# Designing a minibinder for a DNA breaking-rejoining protein

The target is a DNA breaking-rejoining protein from Pseudooceanicola nanhaiensis, possibly a single domain of it.

Target sequence: MPKPLRHILAPLCLAAAIATPAAAHQPGDLRIELDPVAGTATIESSLTGHATADYHFGGRSGQTMSADVAVIAGEGPVFFDVLPPGSDYEAMFVGRTQGRAGRMSLAESGDYTLRLYLWGDAREGGRTVGYRLRVALD

Starting binder sequence: MSIIIPDRELPKEAVEFLKEFAKERGDLEKLRKNVRFQKKPDGTFELDFDVPGLSPEEMEEYHEALKKFVEKKKKERQ

In silico complex, binder last:
Amino acid sequence: MPKPLRHILAPLCLAAAIATPAAAHQPGDLRIELDPVAGTATIESSLTGHATADYHFGGRSGQTMSADVAVIAGEGPVFFDVLPPGSDYEAMFVGRTQGRAGRMSLAESGDYTLRLYLWGDAREGGRTVGYRLRVALD
Amino acid sequence: MSIIIPDRELPKEAVEFLKEFAKERGDLEKLRKNVRFQKKPDGTFELDFDVPGLSPEEMEEYHEALKKFVEKKKKERQ
């Protein structure tokens, strides 16, 4: 196992994963796996126009969740909402009105949803925007 | 598009109304993940929605229909 190839493989693997058209279709069922030690995850992907992307994660009552989203390619804005377990429409965080970063206490244990979307000219103009989503539970 | 709703149960009814209104127009899937509501600090709710691909006139039809629905329901509860 050649150790020098770790530098080369990391950029190549990341680029291939980000470039897949399947991520742009966002079936609404993507599970986030948080690092079991750090309690964090970072996702880089893209959205086009009116598409949405749902990321699901398990939370426990009493945990504090934080998340932020940044544009890494193209022009945003990109936002996320947070929906608690069992909710289809009621949000505990609405990025469009509260900003691109949030910190909140989890009142319920269960499956949470981060829903990403574009807004403004990016949304209406059908632009493709690359983003980085970071999530932390502690 | 946003509308302020003073009653906790009314936002859910408003979402169901929007879903039916959209279904009649073939827009249900466009609406499905583009509607949310949130309790505001003053205790009211803000319902926000979008239907991709509609003209301004078509979006106004949604807005007016939703406003009428909400006002009707508020009167029914009095």
């Amino acid at each position: 196992m050649p150790k020098p190839l770790r530098h080369i493989l990391a950029p190549l693997c990341l680029a291939a994963a980000i470039a897949t058209p399947a991520a742009a279709h966002q079936p609404g069922d993507l599970r986030i796996e948080l690092d079991p030690v750090a309690g964090t995850a970072t996702i880089e992907s893209s959205l086009t126009g009116h598409a949405t992307a749902d990321y699901h994660f398990g939370g426990r009552s009493g945990q504090t969740m934080s998340a932020d989203v940044a544009v890494i390619a193209g022009e945003g804005p990109v936002f996320f909402d947070v929906l608690p377990p069992g909710s289809d429409y009621e949000a505990m965080f609405v990025g469009r009105t509260q900003g691109r970063a949030g910190r909140m206490s989890l009142a319920e244990s269960g499956d949470y949803t981060l829903r990403l979307y574009l807004w403004g000219d990016a949304r209406e103009g059908g632009r493709t925007v690359g983003y980085r989503l970071r999530v932390a539970l502690d | 598009m946003s509308i302020i709703i003073p009653d906790r149960e009314l936002p859910k009814e408003a979402v169901e109304f929007l879903k039916e209104f959209a279904k009649e127009r073939g827009d249900l899937e466009k609406l499905r993940k583009n509607v949310r509501f949130q309790k505001k600090p003053d205790g009211t709710f803000e319902l926000d929605f979008d239907v991709p691909g509609l003209s301004p006139e078509e979006m106004e039809e949604y807005h007016e229909a939703l406003k009428k629905f909400v006002e009707k329901k508020k009167k029914e509860r009095q």

Every structure and binding effect described here is predicted by computation, not measured.

## Design 1

What happens when the starting binder changes arginine 36 to lysine, phenylalanine 37 to tyrosine and lysine 67 to glutamate?

Result: It comes out ahead in the prediction and becomes the working design. On the binder's second strand, Lys36 keeps the salt bridge to target Asp81 and the packing against target Val94. Tyr37, like phenylalanine, lies against target Tyr89 and Glu90 and forms backbone hydrogen bonds with target Tyr89 and Ala91. Position 67, in the third helix, has no lasting target contact either way. These contacts do not explain the gain.

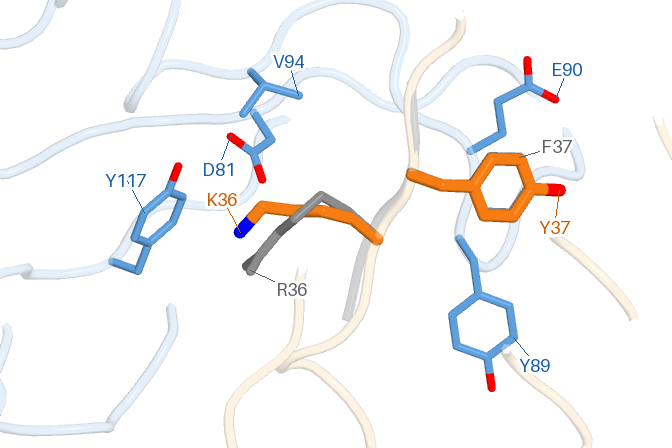
Phenylalanine 37 to tyrosine and arginine 36 to lysine near target Asp81, Tyr89 and Val94, with old side chains gray, new ones orange and target residues blue. Here and below, any dashes link polar atoms that lie close in one sampled model; the text goes by what most predictions agree on, which may be fewer bonds.

## Design 2

How does the working design respond to leucine 28 to phenylalanine, lysine 36 to arginine and tyrosine 37 to phenylalanine?

Result: It falls far behind in the prediction, with no reliable placement on the target, so the mutations are dropped. Arg36 and Phe37 already fit in the starting binder, which casts suspicion on Phe28. Leu28, in the second helix, has no regular target contact, so a ring there might disturb the binder's own fold.

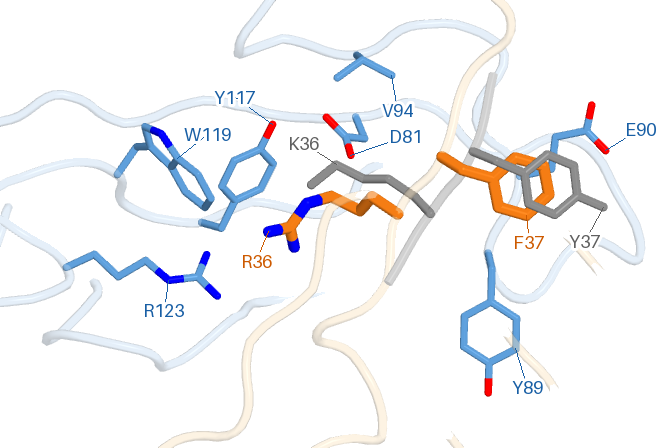
Lysine 36 to arginine and tyrosine 37 to phenylalanine near target Asp81, Tyr89 and Val94.

## Design 3

What follows from asparagine 34 to aspartate, tyrosine 37 to phenylalanine and glutamine 38 to phenylalanine?

Result: The prediction puts this design far behind, its position uncertain, and the working design stays. Binder Asn34, in a loop, hydrogen-bonds to target Arg123, a partner that aspartate could also suit. Binder Gln38 rests on target Val94 and hydrogen-bonds to target Gln98 and the Met92 backbone. A phenylalanine side chain cannot make those bonds, which may be the larger cost.

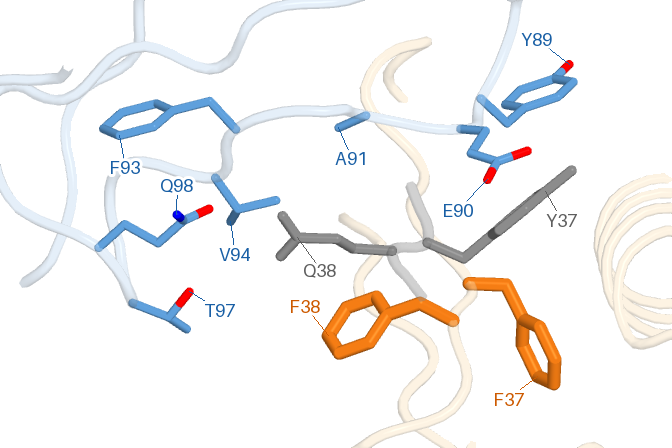
Glutamine 38 and tyrosine 37 to phenylalanine, overlaid on the earlier pose near target Tyr89, Val94 and Gln98.

## Design 4

Where do lysine 19 to asparagine, tyrosine 37 to glutamine and proline 52 to aspartate leave the binder?

Result: They leave it far behind in the prediction, without a dependable pose, and are discarded. Binder Lys19, in the first helix, only grazes target Tyr89. More is probably lost by removing the ring that covers target Tyr89 and Glu90, or the rigid loop proline that sits against target His50.

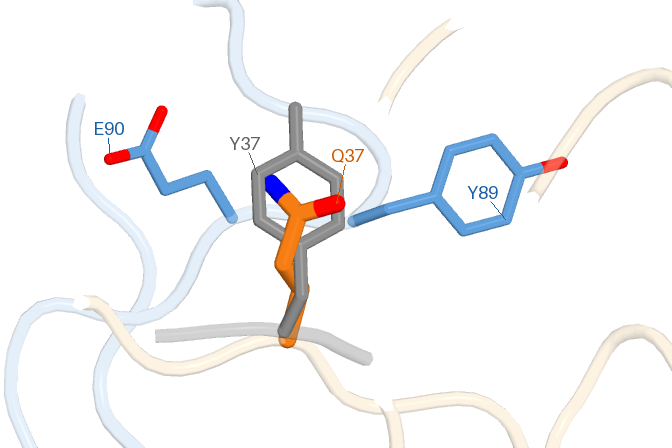
Tyrosine 37 to glutamine, overlaid on the earlier pose beside target Tyr89 and Glu90.

## Design 5

What is the effect of lysine 19 to arginine, tyrosine 37 to leucine and aspartate 48 to glutamate?

Result: This design comes out far behind in the prediction and is set aside. Binder Leu37 keeps the tyrosine's contacts, and Glu48, on the third strand, keeps the salt bridge to target Arg96. Binder Arg19 adds a salt bridge to target Asp88 and packs against Tyr89, while binder Asp50 gains a hydrogen bond to target His50. The repulsion between binder Lys33 and target Arg115 disappears, as does the bond from binder Gln38 to the target Met92 backbone. The contacts hardly explain so large a drop, though leucine may fit less closely than a flat ring.

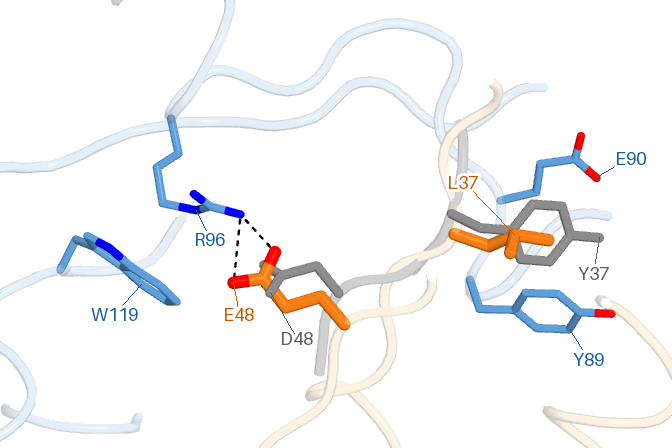
Tyrosine 37 to leucine and aspartate 48 to glutamate near target Tyr89, Glu90 and Arg96.

## Design 6

How does the binder fare with lysine 36 to tyrosine, aspartate 50 to serine and proline 52 to asparagine?

Result: It trails by a wide margin in the prediction, with no trustworthy pose, and is not kept. The mutations remove the charges that pair binder Lys36 with target Asp81 and binder Asp50 with target Arg123, along with the proline against target His50. Asp50 also lies near the like-charged target Glu124, so its charge may be a mixed benefit. No single loss can be blamed.

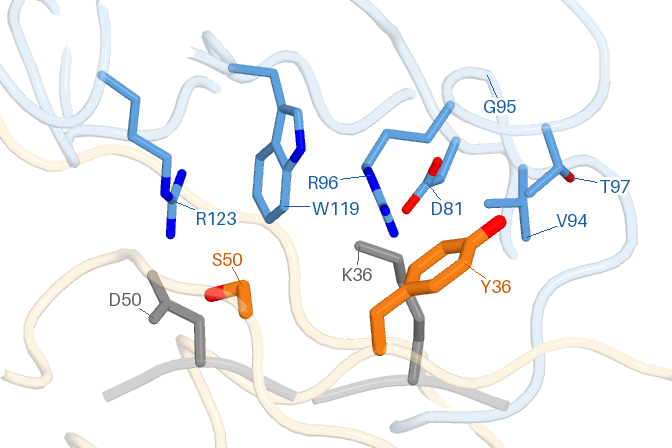
Lysine 36 to tyrosine and aspartate 50 to serine, overlaid on the earlier pose near target Asp81, Trp119 and Arg123.

## Design 7

What comes of lysine 36 to methionine, tyrosine 37 to tryptophan and proline 52 to glutamate?

Result: The design lands far behind in the prediction and cannot be placed with confidence, so the working design stands. Methionine resembles lysine in shape but cannot form a salt bridge with target Asp81. Tryptophan may be too bulky beside target Tyr89 and Glu90, and glutamate may loosen the loop facing target His50.

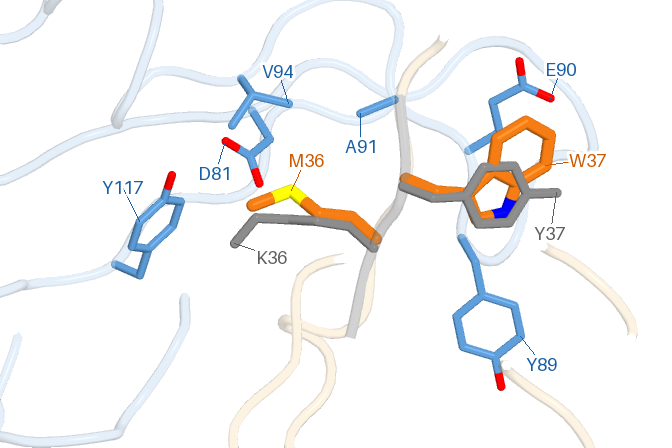
Tyrosine 37 to tryptophan and lysine 36 to methionine, overlaid on the earlier pose near target Asp81, Tyr89 and Glu90.

## Design 8

What do arginine 32 to phenylalanine, lysine 33 to glutamine and tyrosine 37 to phenylalanine do together?

Result: They put the binder far behind in the prediction, its placement unresolved, and are dropped. Binder Arg32, in the second helix, merely brushes target Tyr89. The loop residue Lys33 forms a salt bridge with target Asp54 and packs against the like-charged target Arg115. Glutamine would ease that repulsion but give up the bridge, possibly a poor trade.

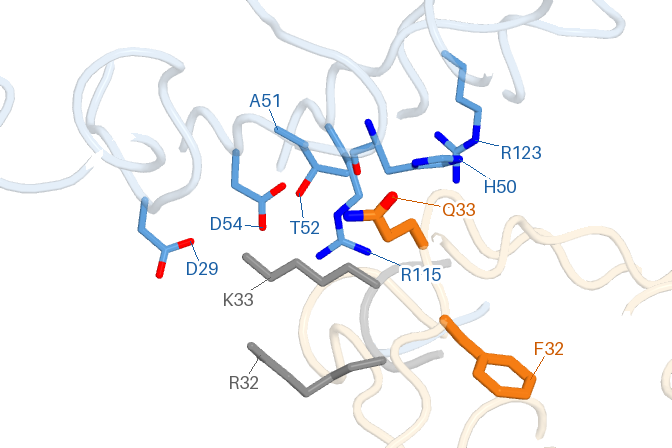
Lysine 33 to glutamine and arginine 32 to phenylalanine, overlaid on the earlier pose near target Asp54 and Arg115.

## Design 9

How do asparagine 34 to alanine, lysine 36 to arginine and aspartate 48 to alanine affect the binder?

Result: In the prediction it comes out far behind, with no settled pose, and the mutations are discarded. Arginine at 36 can still pair with target Asp81, so the alanines are likelier causes. They remove the side chains that hydrogen-bond to target Arg123 and form a salt bridge with target Arg96.

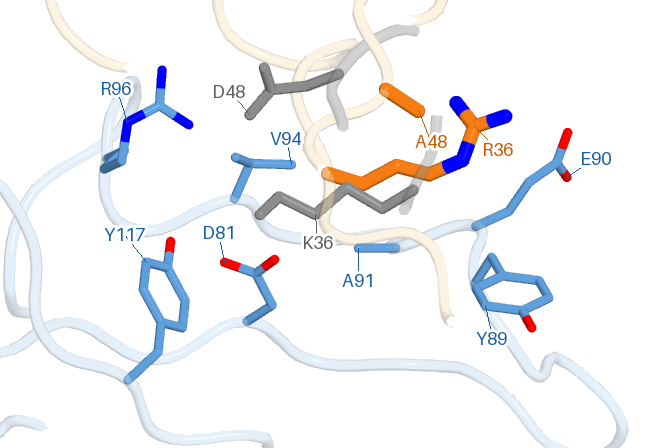
Lysine 36 to arginine and aspartate 48 to alanine near target Asp81, Val94 and Arg96.

## Design 10

What happens with lysine 19 to asparagine, lysine 33 to arginine and phenylalanine 45 to tryptophan?

Result: The prediction leaves this design far behind and its position in doubt, so it is not kept. Arginine preserves the charge facing target Asp54, but its broader tip may crowd target Arg115. Binder Lys19 and Phe45 make only glancing contact, with target Tyr89 and Glu90 respectively, though a larger ring at 45 could strain the binder around its third strand.

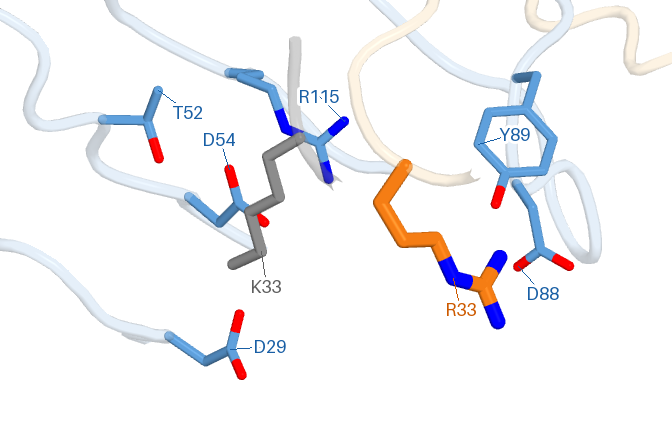
Lysine 33 to arginine, overlaid on the earlier pose near target Thr52, Asp54 and Arg115.

## Design 11

Where does the binder stand after proline 11 to valine, lysine 36 to arginine and tyrosine 37 to phenylalanine?

Result: It moves ahead in the prediction and becomes the working design, retaining Glu67. Binder Arg36 still engages target Asp81 and Val94, and Phe37 keeps the backbone bonds and the packing against target Tyr89 and Glu90. Neither proline nor valine at 11 touches the target consistently. Valine restores a backbone hydrogen-bond donor and might steady the first helix, but the contacts offer no explanation.

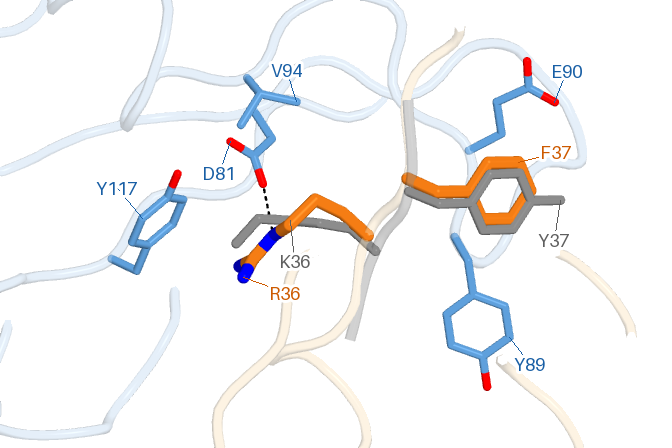
Tyrosine 37 to phenylalanine and lysine 36 to arginine near target Asp81, Tyr89 and Val94.

## Design 12

How does this working design take lysine 19 to tyrosine, phenylalanine 37 to arginine and glutamate 46 to tyrosine?

Result: It drops far behind in the prediction, lacking a reliable pose, and the mutations are set aside. Binder Lys19 and Phe37 both pack against target Tyr89, while Glu46 has no lasting target contact. Arginine could in principle pair with target Glu90, but a flexible, charged chain is probably a poor substitute for the ring.

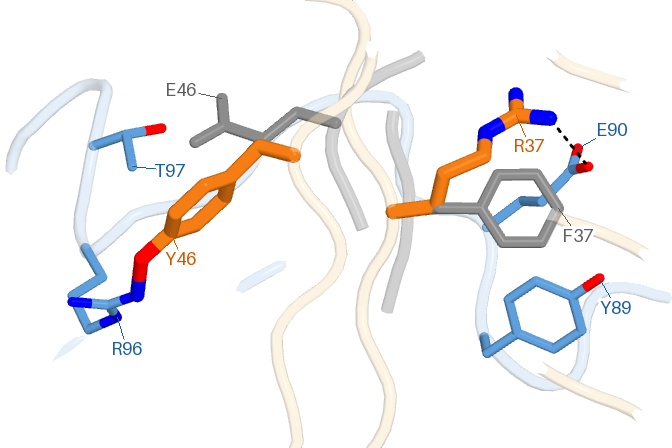
Phenylalanine 37 to arginine and glutamate 46 to tyrosine near target Tyr89, Glu90 and Arg96.

## Design 13

What follows from lysine 33 to tryptophan, arginine 36 to alanine and glutamine 38 to valine?

Result: Far behind in the prediction, and with no clear placement, this design is dropped. Its new side chains cannot form the salt bridges to target Asp54 and Asp81 or the hydrogen bonds to target Met92 and Gln98. Hydrophobic replacements probably cannot make up for those polar pairings.

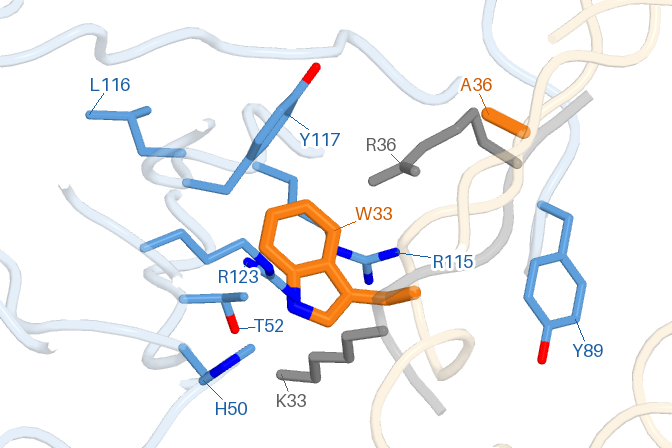
Lysine 33 to tryptophan and arginine 36 to alanine near target His50, Arg115 and Tyr117.

## Design 14

What is the effect of arginine 32 to lysine, valine 35 to alanine and phenylalanine 37 to arginine?

Result: The binder comes out far behind in the prediction, with an uncertain pose, so the working design stays. The mutation at 32 is conservative and alters only a faint contact. Binder Val35 and Phe37, however, both pack against target Tyr89 from the second strand, and replacing them plausibly strips away much of its nonpolar cover.

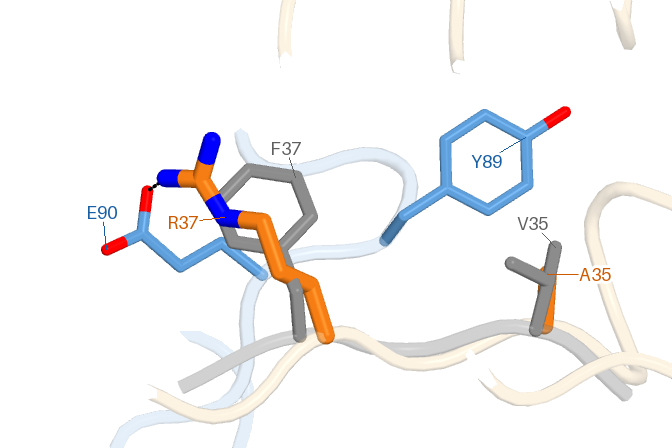
Phenylalanine 37 to arginine and valine 35 to alanine beside target Tyr89 and Glu90.

## Design 15

What comes of arginine 36 to lysine, phenylalanine 37 to tyrosine and glutamate 64 to lysine?

Result: The design comes out about level in the prediction, and the working design is retained. Binder Lys36 keeps the contacts with target Asp81 and Val94 and also packs against Asp81, while Tyr37 reproduces the phenylalanine's contacts. Position 64, in the third helix, has no regular target contact. Together with designs 1 and 11, this suggests that the two pairs at 36 and 37 are roughly interchangeable.

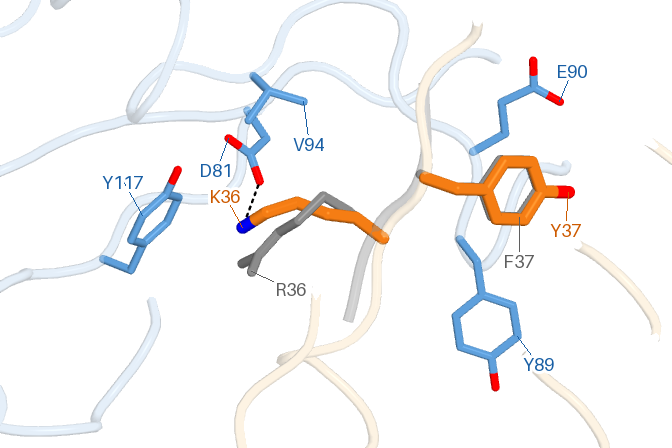
Arginine 36 to lysine and phenylalanine 37 to tyrosine near target Asp81, Tyr89 and Val94.

## Design 16

How does the binder fare with valine 15 to alanine, arginine 32 to isoleucine and phenylalanine 37 to serine?

Result: The prediction places it far behind, without a dependable pose, and it is discarded. All three binder positions border target Tyr89, though Arg32 only just reaches it. Shrinking Val15, in the first helix, and Phe37 together probably leaves that ring poorly enclosed.

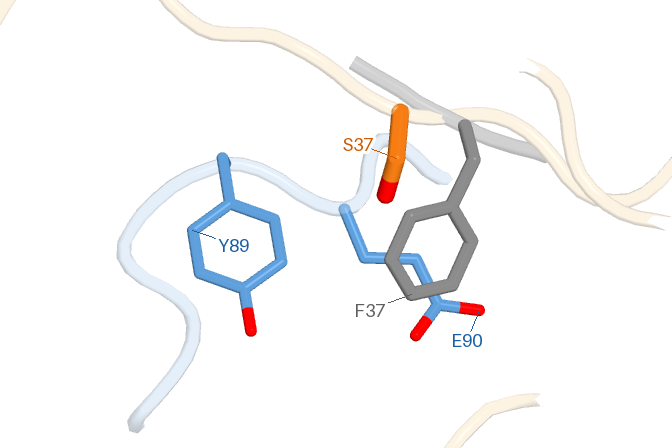
Phenylalanine 37 to serine beside target Tyr89 and Glu90.

## Design 17

What do lysine 33 to histidine, phenylalanine 37 to asparagine and lysine 39 to alanine do together?

Result: They send the design far behind in the prediction, its placement unclear, and are not kept. Histidine is shorter than lysine and mostly neutral, so it is probably a weaker partner for target Asp54. Asparagine offers little surface to target Tyr89 and Glu90. Binder Lys39 has no consistent target contact to lose.

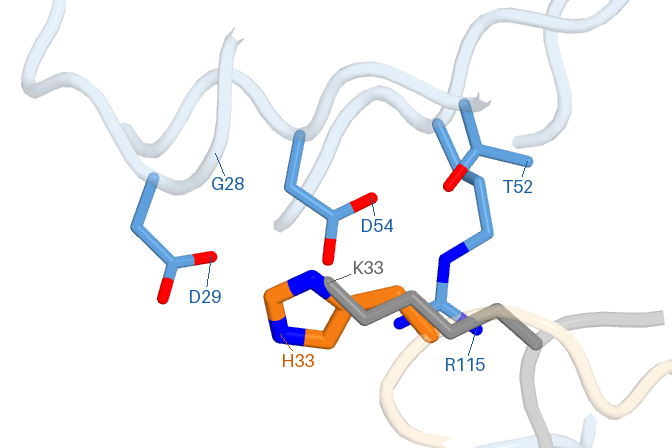
Lysine 33 to histidine near target Thr52, Asp54 and Arg115.

## Design 18

Where do valine 15 to methionine, lysine 19 to glutamine and aspartate 50 to tryptophan leave the binder?

Result: It comes out roughly even in the prediction, and the working design stays. Binder Met15 and Gln19 both pack against target Tyr89, with Gln19 adding a hydrogen bond. Binder Asp50 rests on target Trp119 and forms a salt bridge with Arg123, whereas Trp50 packs against target Tyr117, Trp119 and Arg123. The hydrogen bond from binder Asn34 to target Arg123 is also lost. Broader packing and relief from the repulsion with target Glu124 may offset the missing polar bonds.

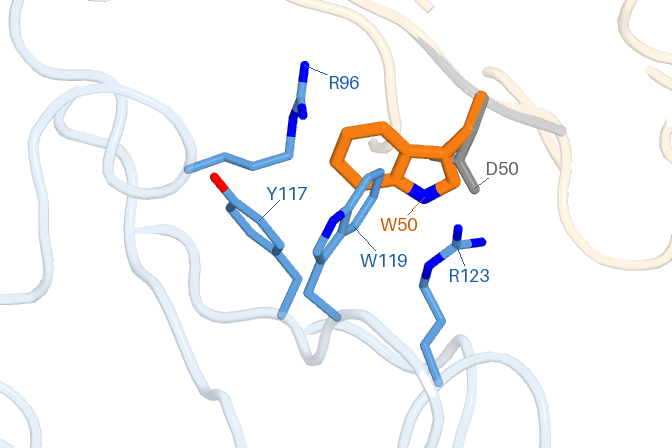
Aspartate 50 to tryptophan near target Tyr117, Trp119 and Arg123.

## The best design

Design 11 is the best overall and comes out far ahead of the starting binder in the prediction, with a confidently modelled interface.

Final binder sequence: MSIIIPDRELVKEAVEFLKEFAKERGDLEKLRKNVRFQKKPDGTFELDFDVPGLSPEEMEEYHEALEKFVEKKKKERQ

It differs from the start only by proline 11 to valine and lysine 67 to glutamate. Neither position holds a steady target contact, so their joint benefit is probably indirect. The final model also shows a salt bridge from binder Arg8 to target Glu90 and a hydrogen bond from binder Gln38 to the target Met92 backbone, neither seen at the start.

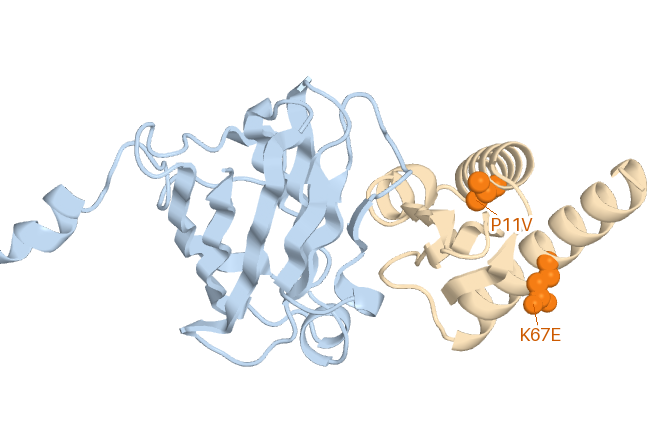
The final complex, with the target pale blue, the binder pale orange and the side chains that differ from the start as orange spheres.

## What the predictions favor

Because the mutations come in groups, these preferences are inferences. The predictions favor a binder strand that hydrogen-bonds to the backbone of target Tyr89 and Ala91, with phenylalanine or tyrosine at binder position 37. Every design with a smaller, larger or charged residue there falls far behind. Target Tyr89 is further enclosed by binder Val35, by valine or methionine at 15, and by lysine or glutamine at 19.

Around this core, the predictions favor arginine or lysine at binder position 36 for target Asp81, Lys33 for target Asp54, and Asp48 for target Arg96. They also favor keeping binder Gln38 for target Met92 and Gln98, Asn34 near target Arg123, and Pro52 against target His50. Binder position 50 appears to accept either aspartate for a salt bridge or tryptophan for packing.

Away from the interface, the predictions favor Val11 with Glu67. They argue against thinning the packing around target Tyr89, removing several polar partners at once, or assuming that a swap is harmless because it preserves charge or lies away from the target.